# Designing a minibinder against a Pseudoalteromonas globin

The target is a globin from Pseudoalteromonas, possibly one domain of a larger protein. Its binding site is mostly helical, mixing hydrophobic side chains with polar and charged ones.

Target sequence: MKFNTEIKKQLLRSINIIKPNFHCFTFTFQMQLKRQPLLMQCPSSEALNENSYLLYCALERTIMHIDNLHSVTPFIHHHANNLSKLGISHQDVTLLCNAFLASLKIHLKDYMTPTLEQNWRRAIRIFTNIITSYLFKTSNVVSLTDYSQKQLSS

Starting minibinder, 63 residues: MVLDYPNVRRKYEEDPEFREFIDENLENIDLIFKHFGDFSDEELFEQVLEMFRVWKKFKERRQ

Co-folded model of the target and the binder:
Amino acid sequence: MKFNTEIKKQLLRSINIIKPNFHCFTFTFQMQLKRQPLLMQCPSSEALNENSYLLYCALERTIMHIDNLHSVTPFIHHHANNLSKLGISHQDVTLLCNAFLASLKIHLKDYMTPTLEQNWRRAIRIFTNIITSYLFKTSNVVSLTDYSQKQLSS
Amino acid sequence: MVLDYPNVRRKYEEDPEFREFIDENLENIDLIFKHFGDFSDEELFEQVLEMFRVWKKFKERRQ
């Protein structure tokens, strides 16, 4: 659940490496998505480019506030609503995460070590758990673990 | 690598704003298309132009 200061620094450094050329990152992400067997409607290139900047900002804020998730949860839910309009499924969330991570590996080059990749997978899982809990909870059994984590994150 | 393609080279030589786009992003553009290969000259140009259009919107947002 918690990330130490060095891990958060490395995740934020990753974002700073991508940020000056974010348009290149989003293009890579789009190309990765086109190679995935998505069940949702594939976003148009224009829609993806317009929303990916907001998702990038949401991810950056999530990393900055990982120890205080309630502060960013409404922001994440806003983007989840947009994905819901495209018919996103559980499988699509996994495919989006895979495409995002593959895109990071391309653009971070040698900065993307195996350890950093593992920490990115952890961060992405936290982000997507908020999304999937919001979108699919009426079709899923709520676990006691989710309830306990919610009480601890105040 | 992308400047080796005739259509990209031609636009690079003709359009000052496209030159700026390529000059700022060439390493990343080459990295992307090296990874995703198998583009004809026309297909690659269409993708680079889409990147250019997006870059212009991103540039405007920074203004």

All structures and binding effects here are model predictions, so experiments might show something different. Each trial modifies the best design so far, called the baseline. Target residues are labelled as such, and all others belong to the binder.

## Trial 1: M51Y

M51, in helix 3, rests against target C24 and F27. With M51Y, predicted binding holds steady versus the baseline. Tyrosine keeps both contacts and reaches target H23, but N25 loses target C24 and Q47 loses target F27. These changes may cancel out, and methionine stays.

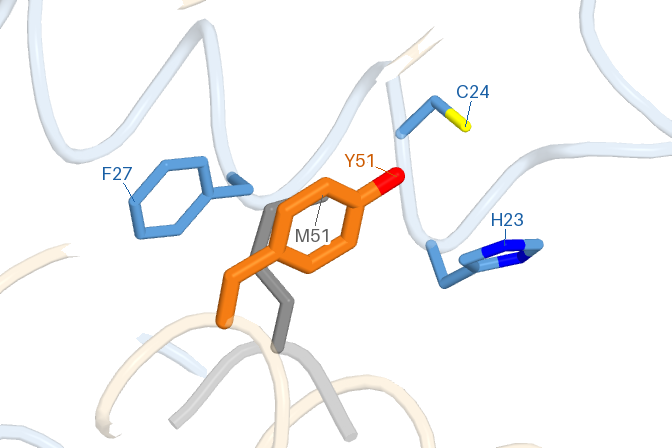
M51Y beside target H23, C24 and F27, with the old side chain gray, the new one orange and target residues blue. The close-ups each come from a single predicted structure, whose polar contacts are dashed; some don't hold up in repeat predictions, and the text doesn't count them.

## Trial 2: F36N

The loop residue F36 lies against target T28, M31, Q32, R35 and I106. On the model's reading, F36N is a loss for binding. Asparagine cannot be placed reliably, and a small polar amide is probably a poor replacement for a ring covering so broad a patch. F36 is retained.

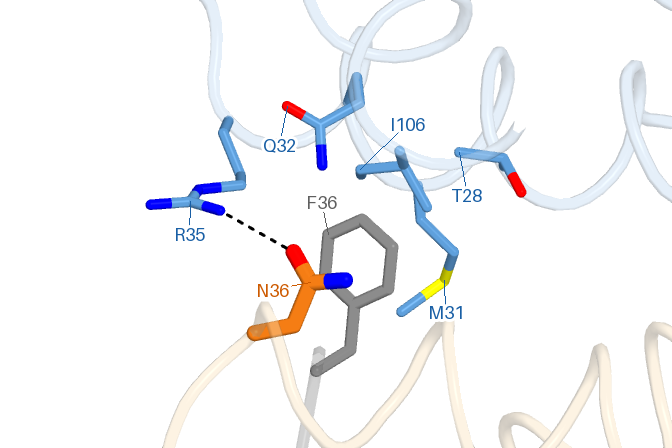
F36N with target T28, M31, Q32, R35 and I106.

## Trial 3: N25E and V54Q

N25, in helix 2, touches target H23 and C24 and hydrogen-bonds to the histidine. V54, in helix 3, contacts target N49. If N25E and V54Q are made, the design is predicted to bind better.

E25 keeps the bond to target H23, Q54 forms one to target Q30, and N28 gains one to target N21. The added hydrogen bonds may outweigh packing lost at Q47, W55 and F58, although neither substitution can be credited alone. Both enter the baseline.

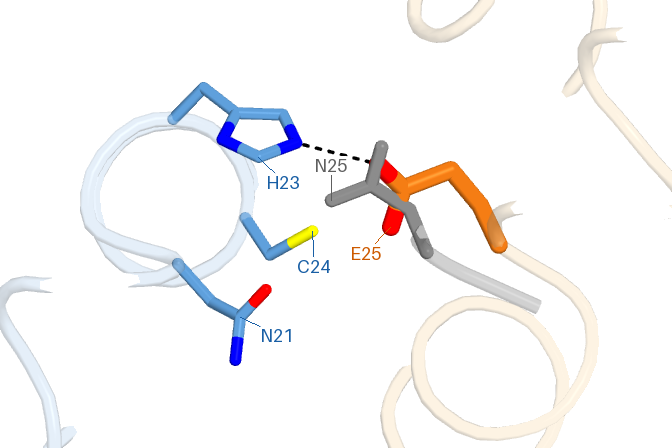
N25E with target N21, H23 and C24.

## Trial 4: F36M

In this baseline, F36 touches target T28, M31, Q32 and R35. The computed verdict on F36M is that it makes little difference. Methionine keeps all these contacts except target T28, suggesting that a long, flexible hydrophobic chain can stand in for the ring. The baseline is unchanged.

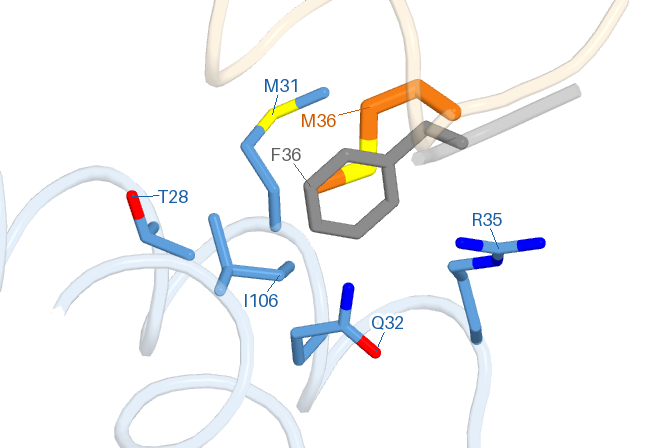
F36M with target T28, M31, Q32, R35 and I106.

## Trial 5: K57Y

K57, in helix 3, forms salt bridges with target E46 and E50 in the starting design but now only grazes the former. With K57Y installed, the design is expected to be an inferior binder. Tyrosine makes only glancing contact with the two glutamates, and removing a positive charge near them plausibly costs electrostatic attraction. Lysine stays.

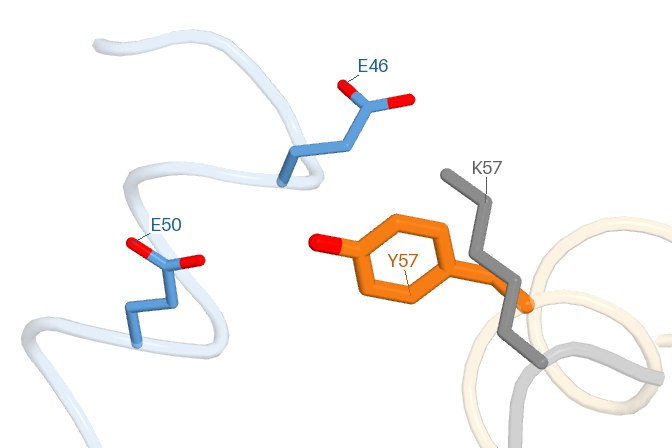
K57Y with target E46 and E50.

## Trial 6: F58Y

F58, in helix 3, leans on target H23. With F58Y, modelled binding improves over the baseline. Tyrosine touches the same histidine and shows no new hydrogen bond to the target, so the contacts do not explain the gain. Y58 is carried forward.

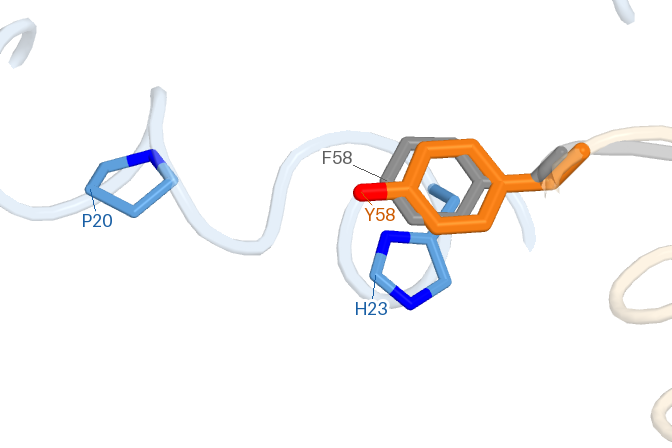
F58Y with target P20 and H23.

## Trial 7: M51K

M51 still sits against target C24 and F27. As the model sees it, M51K is a large loss for binding. Lysine keeps both contacts, but Q54 trades its hydrogen bond to target Q30 for packing against target F27, and Y58 leaves target H23. In this setting, accommodating the charge may disturb neighbors along helix 3. The substitution is dropped.

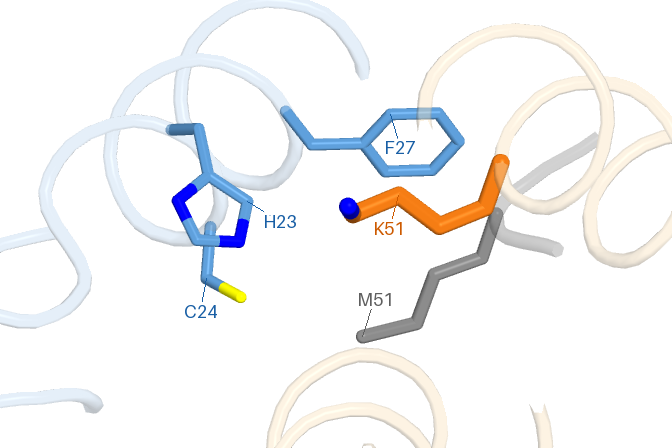
M51K with target H23, C24 and F27.

## Trial 8: D15N, N28Y and E50I

D15 lies in a loop without lasting target contact. N28, in helix 2, hydrogen-bonds to target N21 and touches target C24, while the binder's E50, in helix 3, meets target F27. If D15N, N28Y and E50I are made, the design is expected to bind better.

Y28 nestles against target C24, F27 and H107. It also hydrogen-bonds to the backbone of target C24 and T28 and to that threonine's side chain. I50 contacts target S45 and E46, while N15 remains unengaged. The tyrosine's network looks a likely contributor, as does removing a negative charge near target E46, but this trial cannot separate the effects. All three substitutions are kept.

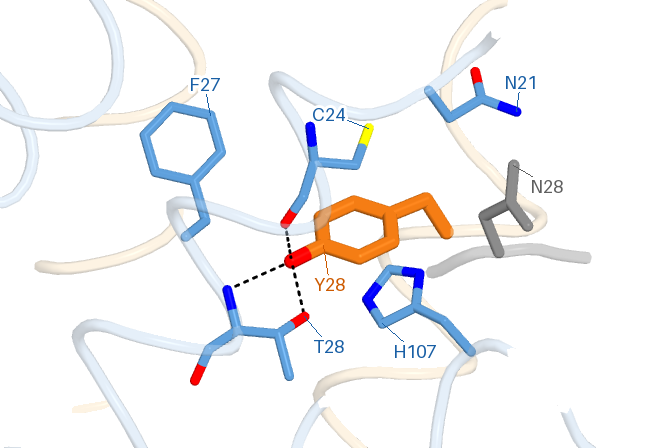
N28Y with target N21, C24, F27, T28 and H107.

## Trial 9: Y28M

Y28 supplies both ring packing and hydrogen bonds around target C24, F27, T28 and H107. The model judges Y28M strongly detrimental. Methionine touches only target N21 and C24 and makes none of the hydrogen bonds, while L31 loses target I106. Hydrophobic character alone appears insufficient here, and Y28 remains.

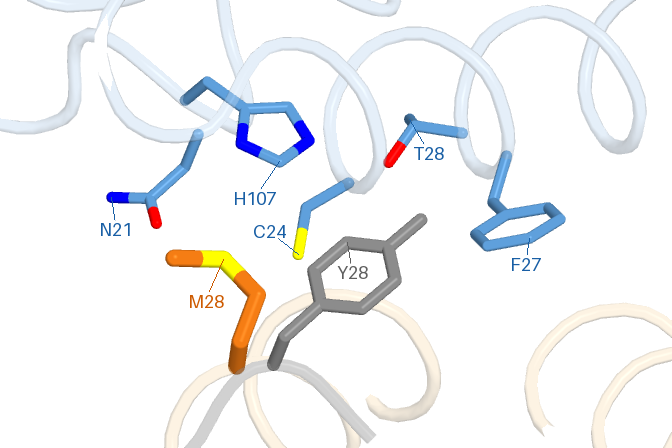
Y28M with target N21, C24, F27, T28 and H107.

## Trial 10: F36I

F36 now spans target T28, M31, Q32, R35 and I106. With F36I installed, the design is predicted to be a far inferior binder. The placement of isoleucine is uncertain, so any explanation is tentative. Since methionine is tolerated in an earlier baseline, the shorter, β-branched chain may lack the reach or shape this patch requires. F36 stays.

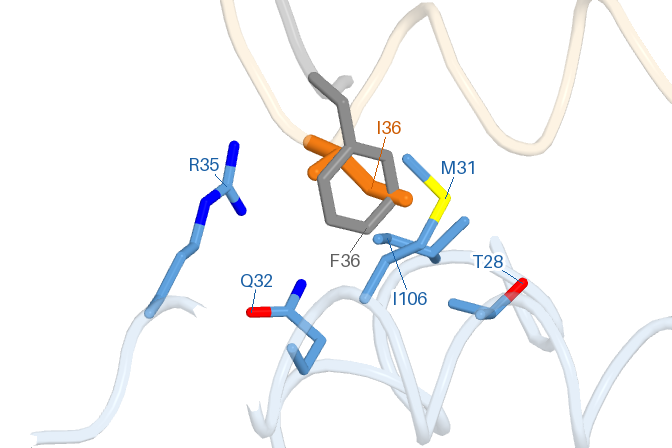
F36I laid onto the earlier design's pose, with target T28, M31, Q32, R35 and I106.

## Trial 11: D38N

The loop residue D38 forms a salt bridge with target R35. With D38N, predicted binding deteriorates sharply versus the baseline. The model gives no dependable position for the asparagine. Because it is nearly the size of aspartate but neutral, loss of the charge pair is the likely cause. D38 is retained.

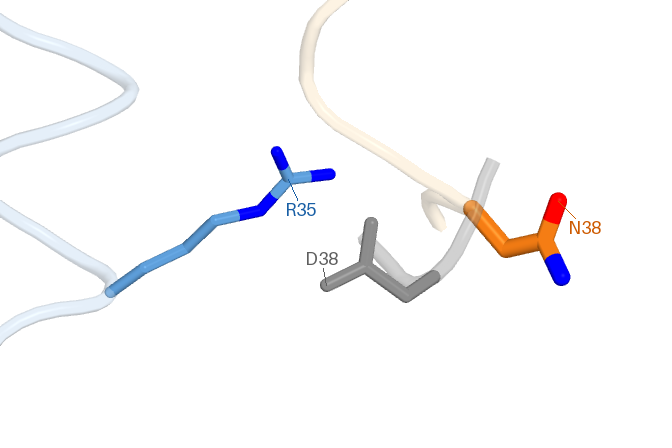
D38N laid onto the earlier design's pose, with target R35.

## Trial 12: M51K

In the current baseline, M51 contacts only target F27. By the model's estimate, M51K is a gain for binding. Lysine keeps that contact, presumably through its hydrocarbon stem. Q47 and I50 join it on the ring, and Q54 replaces Q47 as the hydrogen-bond partner of target S45.

The same substitution fares far worse in trial 7, before D15N, N28Y and E50I are present. Together they may seat helix 3 in a way that accommodates lysine, illustrating how a substitution's value depends on its surroundings. K51 joins the baseline.

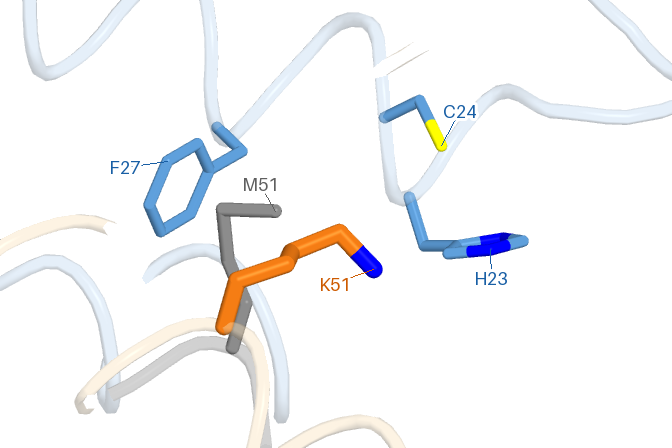
M51K with target H23, C24 and F27.

## Trial 13: Q47K and K51L

In helix 3, Q47 touches target F27 and M31, and K51 touches target F27. If Q47K and K51L are made, the design is predicted to bind much worse. Both new residues meet target F27, but K47 comes close to the positive target K34, and Y28 loses its hydrogen bonds to the target backbone. Charge repulsion may shift the interface, though the leucine could also contribute. Neither is kept.

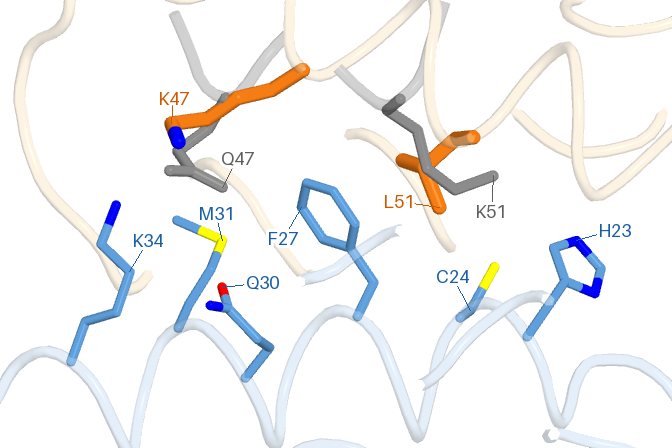
Q47K and K51L with target H23, C24, F27, Q30, M31 and K34.

## Trial 14: Y28D and K51L

Y28 hydrogen-bonds to target C24 and T28, touches target H107 and shares target F27 with K51. The computed verdict on Y28D with K51L is strongly unfavorable. D28 only bonds to target N21 and touches target C24, while L51 spreads across target H23, C24 and F27.

Losing the tyrosine network is a plausible cause, consistent with trial 9. However, K51L is also present in trial 13 and cannot be cleared. The baseline stands.

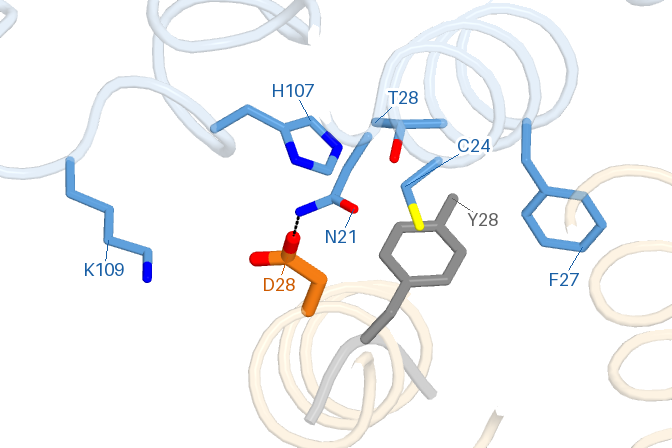
Y28D with target N21, C24, F27, T28, H107 and K109.

## Trial 15: L44R and K51E

L44, in helix 3, just brushes target M31, while K51 lies on target F27. With L44R and K51E installed, the design is expected to be a much poorer binder. Neither new side chain can be positioned with confidence. Arginine near target M31 or a carboxylate against target F27 could each be unfavorable, but their effects cannot be separated. Both are discarded.

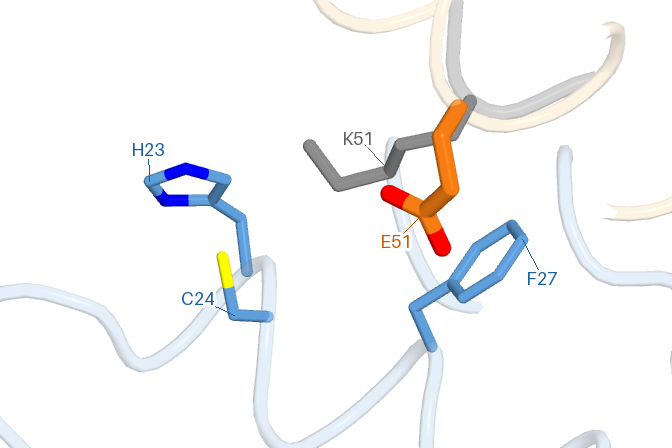
K51E laid onto the earlier design's pose, with target H23, C24 and F27.

## Trial 16: Y28F

Y28F removes only the hydroxyl from Y28, which hydrogen-bonds to target C24 and T28. Modelled binding deteriorates greatly versus the baseline. Phenylalanine still fits against target C24, F27 and H107, but the hydrogen bonds vanish, and Q54 loses target F27. Since the ring contacts survive, this is the clearest evidence that the hydroxyl matters. Y28 is retained.

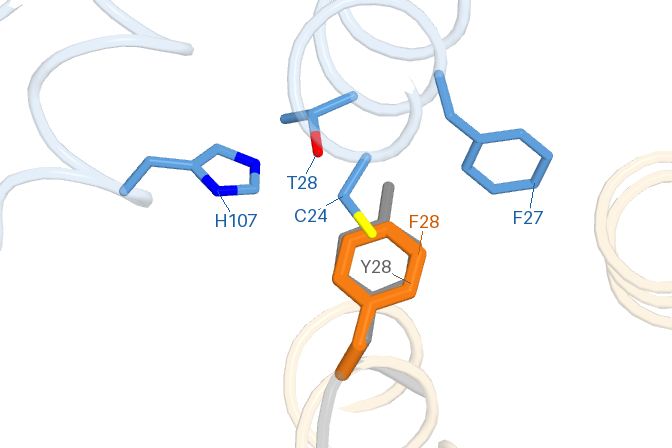
Y28F with target C24, F27, T28 and H107.

## The resulting design

The best design is that of trial 12, carrying D15N, N25E, N28Y, E50I, M51K, V54Q and F58Y. It is predicted to bind far better than the start, and its interface is modelled with confidence.

Final sequence: MVLDYPNVRRKYEENPEFREFIDEELEYIDLIFKHFGDFSDEELFEQVLIKFRQWKKYKERRQ

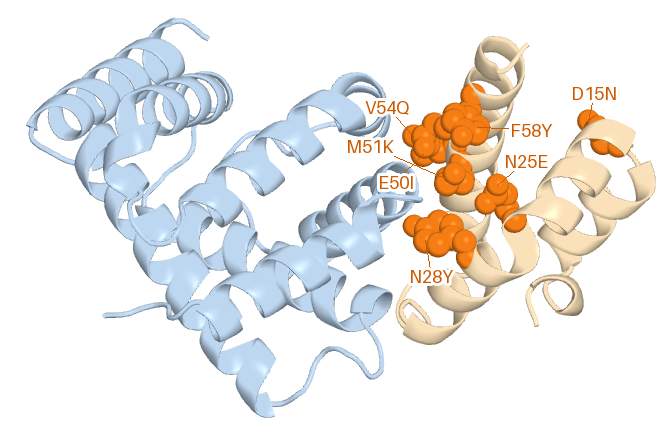
The final complex, with the target pale blue, the binder pale orange and side chains that differ from the start as orange spheres.

## What this target wants from a binder

In helix 2, the predictions favor tyrosine at position 28, with its ring against target C24, F27 and H107 and its hydroxyl bonded to target C24 and T28. Nearby, hydrophobic L31 and I32 cover target I106 and M31, and E27 pairs with target K109, although these positions are untested.

In the following loop, they favor a hydrophobic side chain with reach at position 36, phenylalanine or possibly methionine, and a negative charge at 38 facing target R35.

In helix 3, the favored arrangement gathers Q47, I50, K51 and Q54 around target F27, with lysine at 57 near the target's glutamates and tyrosine at 58. Lysine at 51 helps only with the substitutions of trial 8 in place.

The predictions argue against removing the hydroxyl at 28, placing asparagine or isoleucine at 36, and losing the charge at 38 or 57. On weaker evidence from paired substitutions, they also discourage positive charge at 44 or 47 and leucine or glutamate at 51.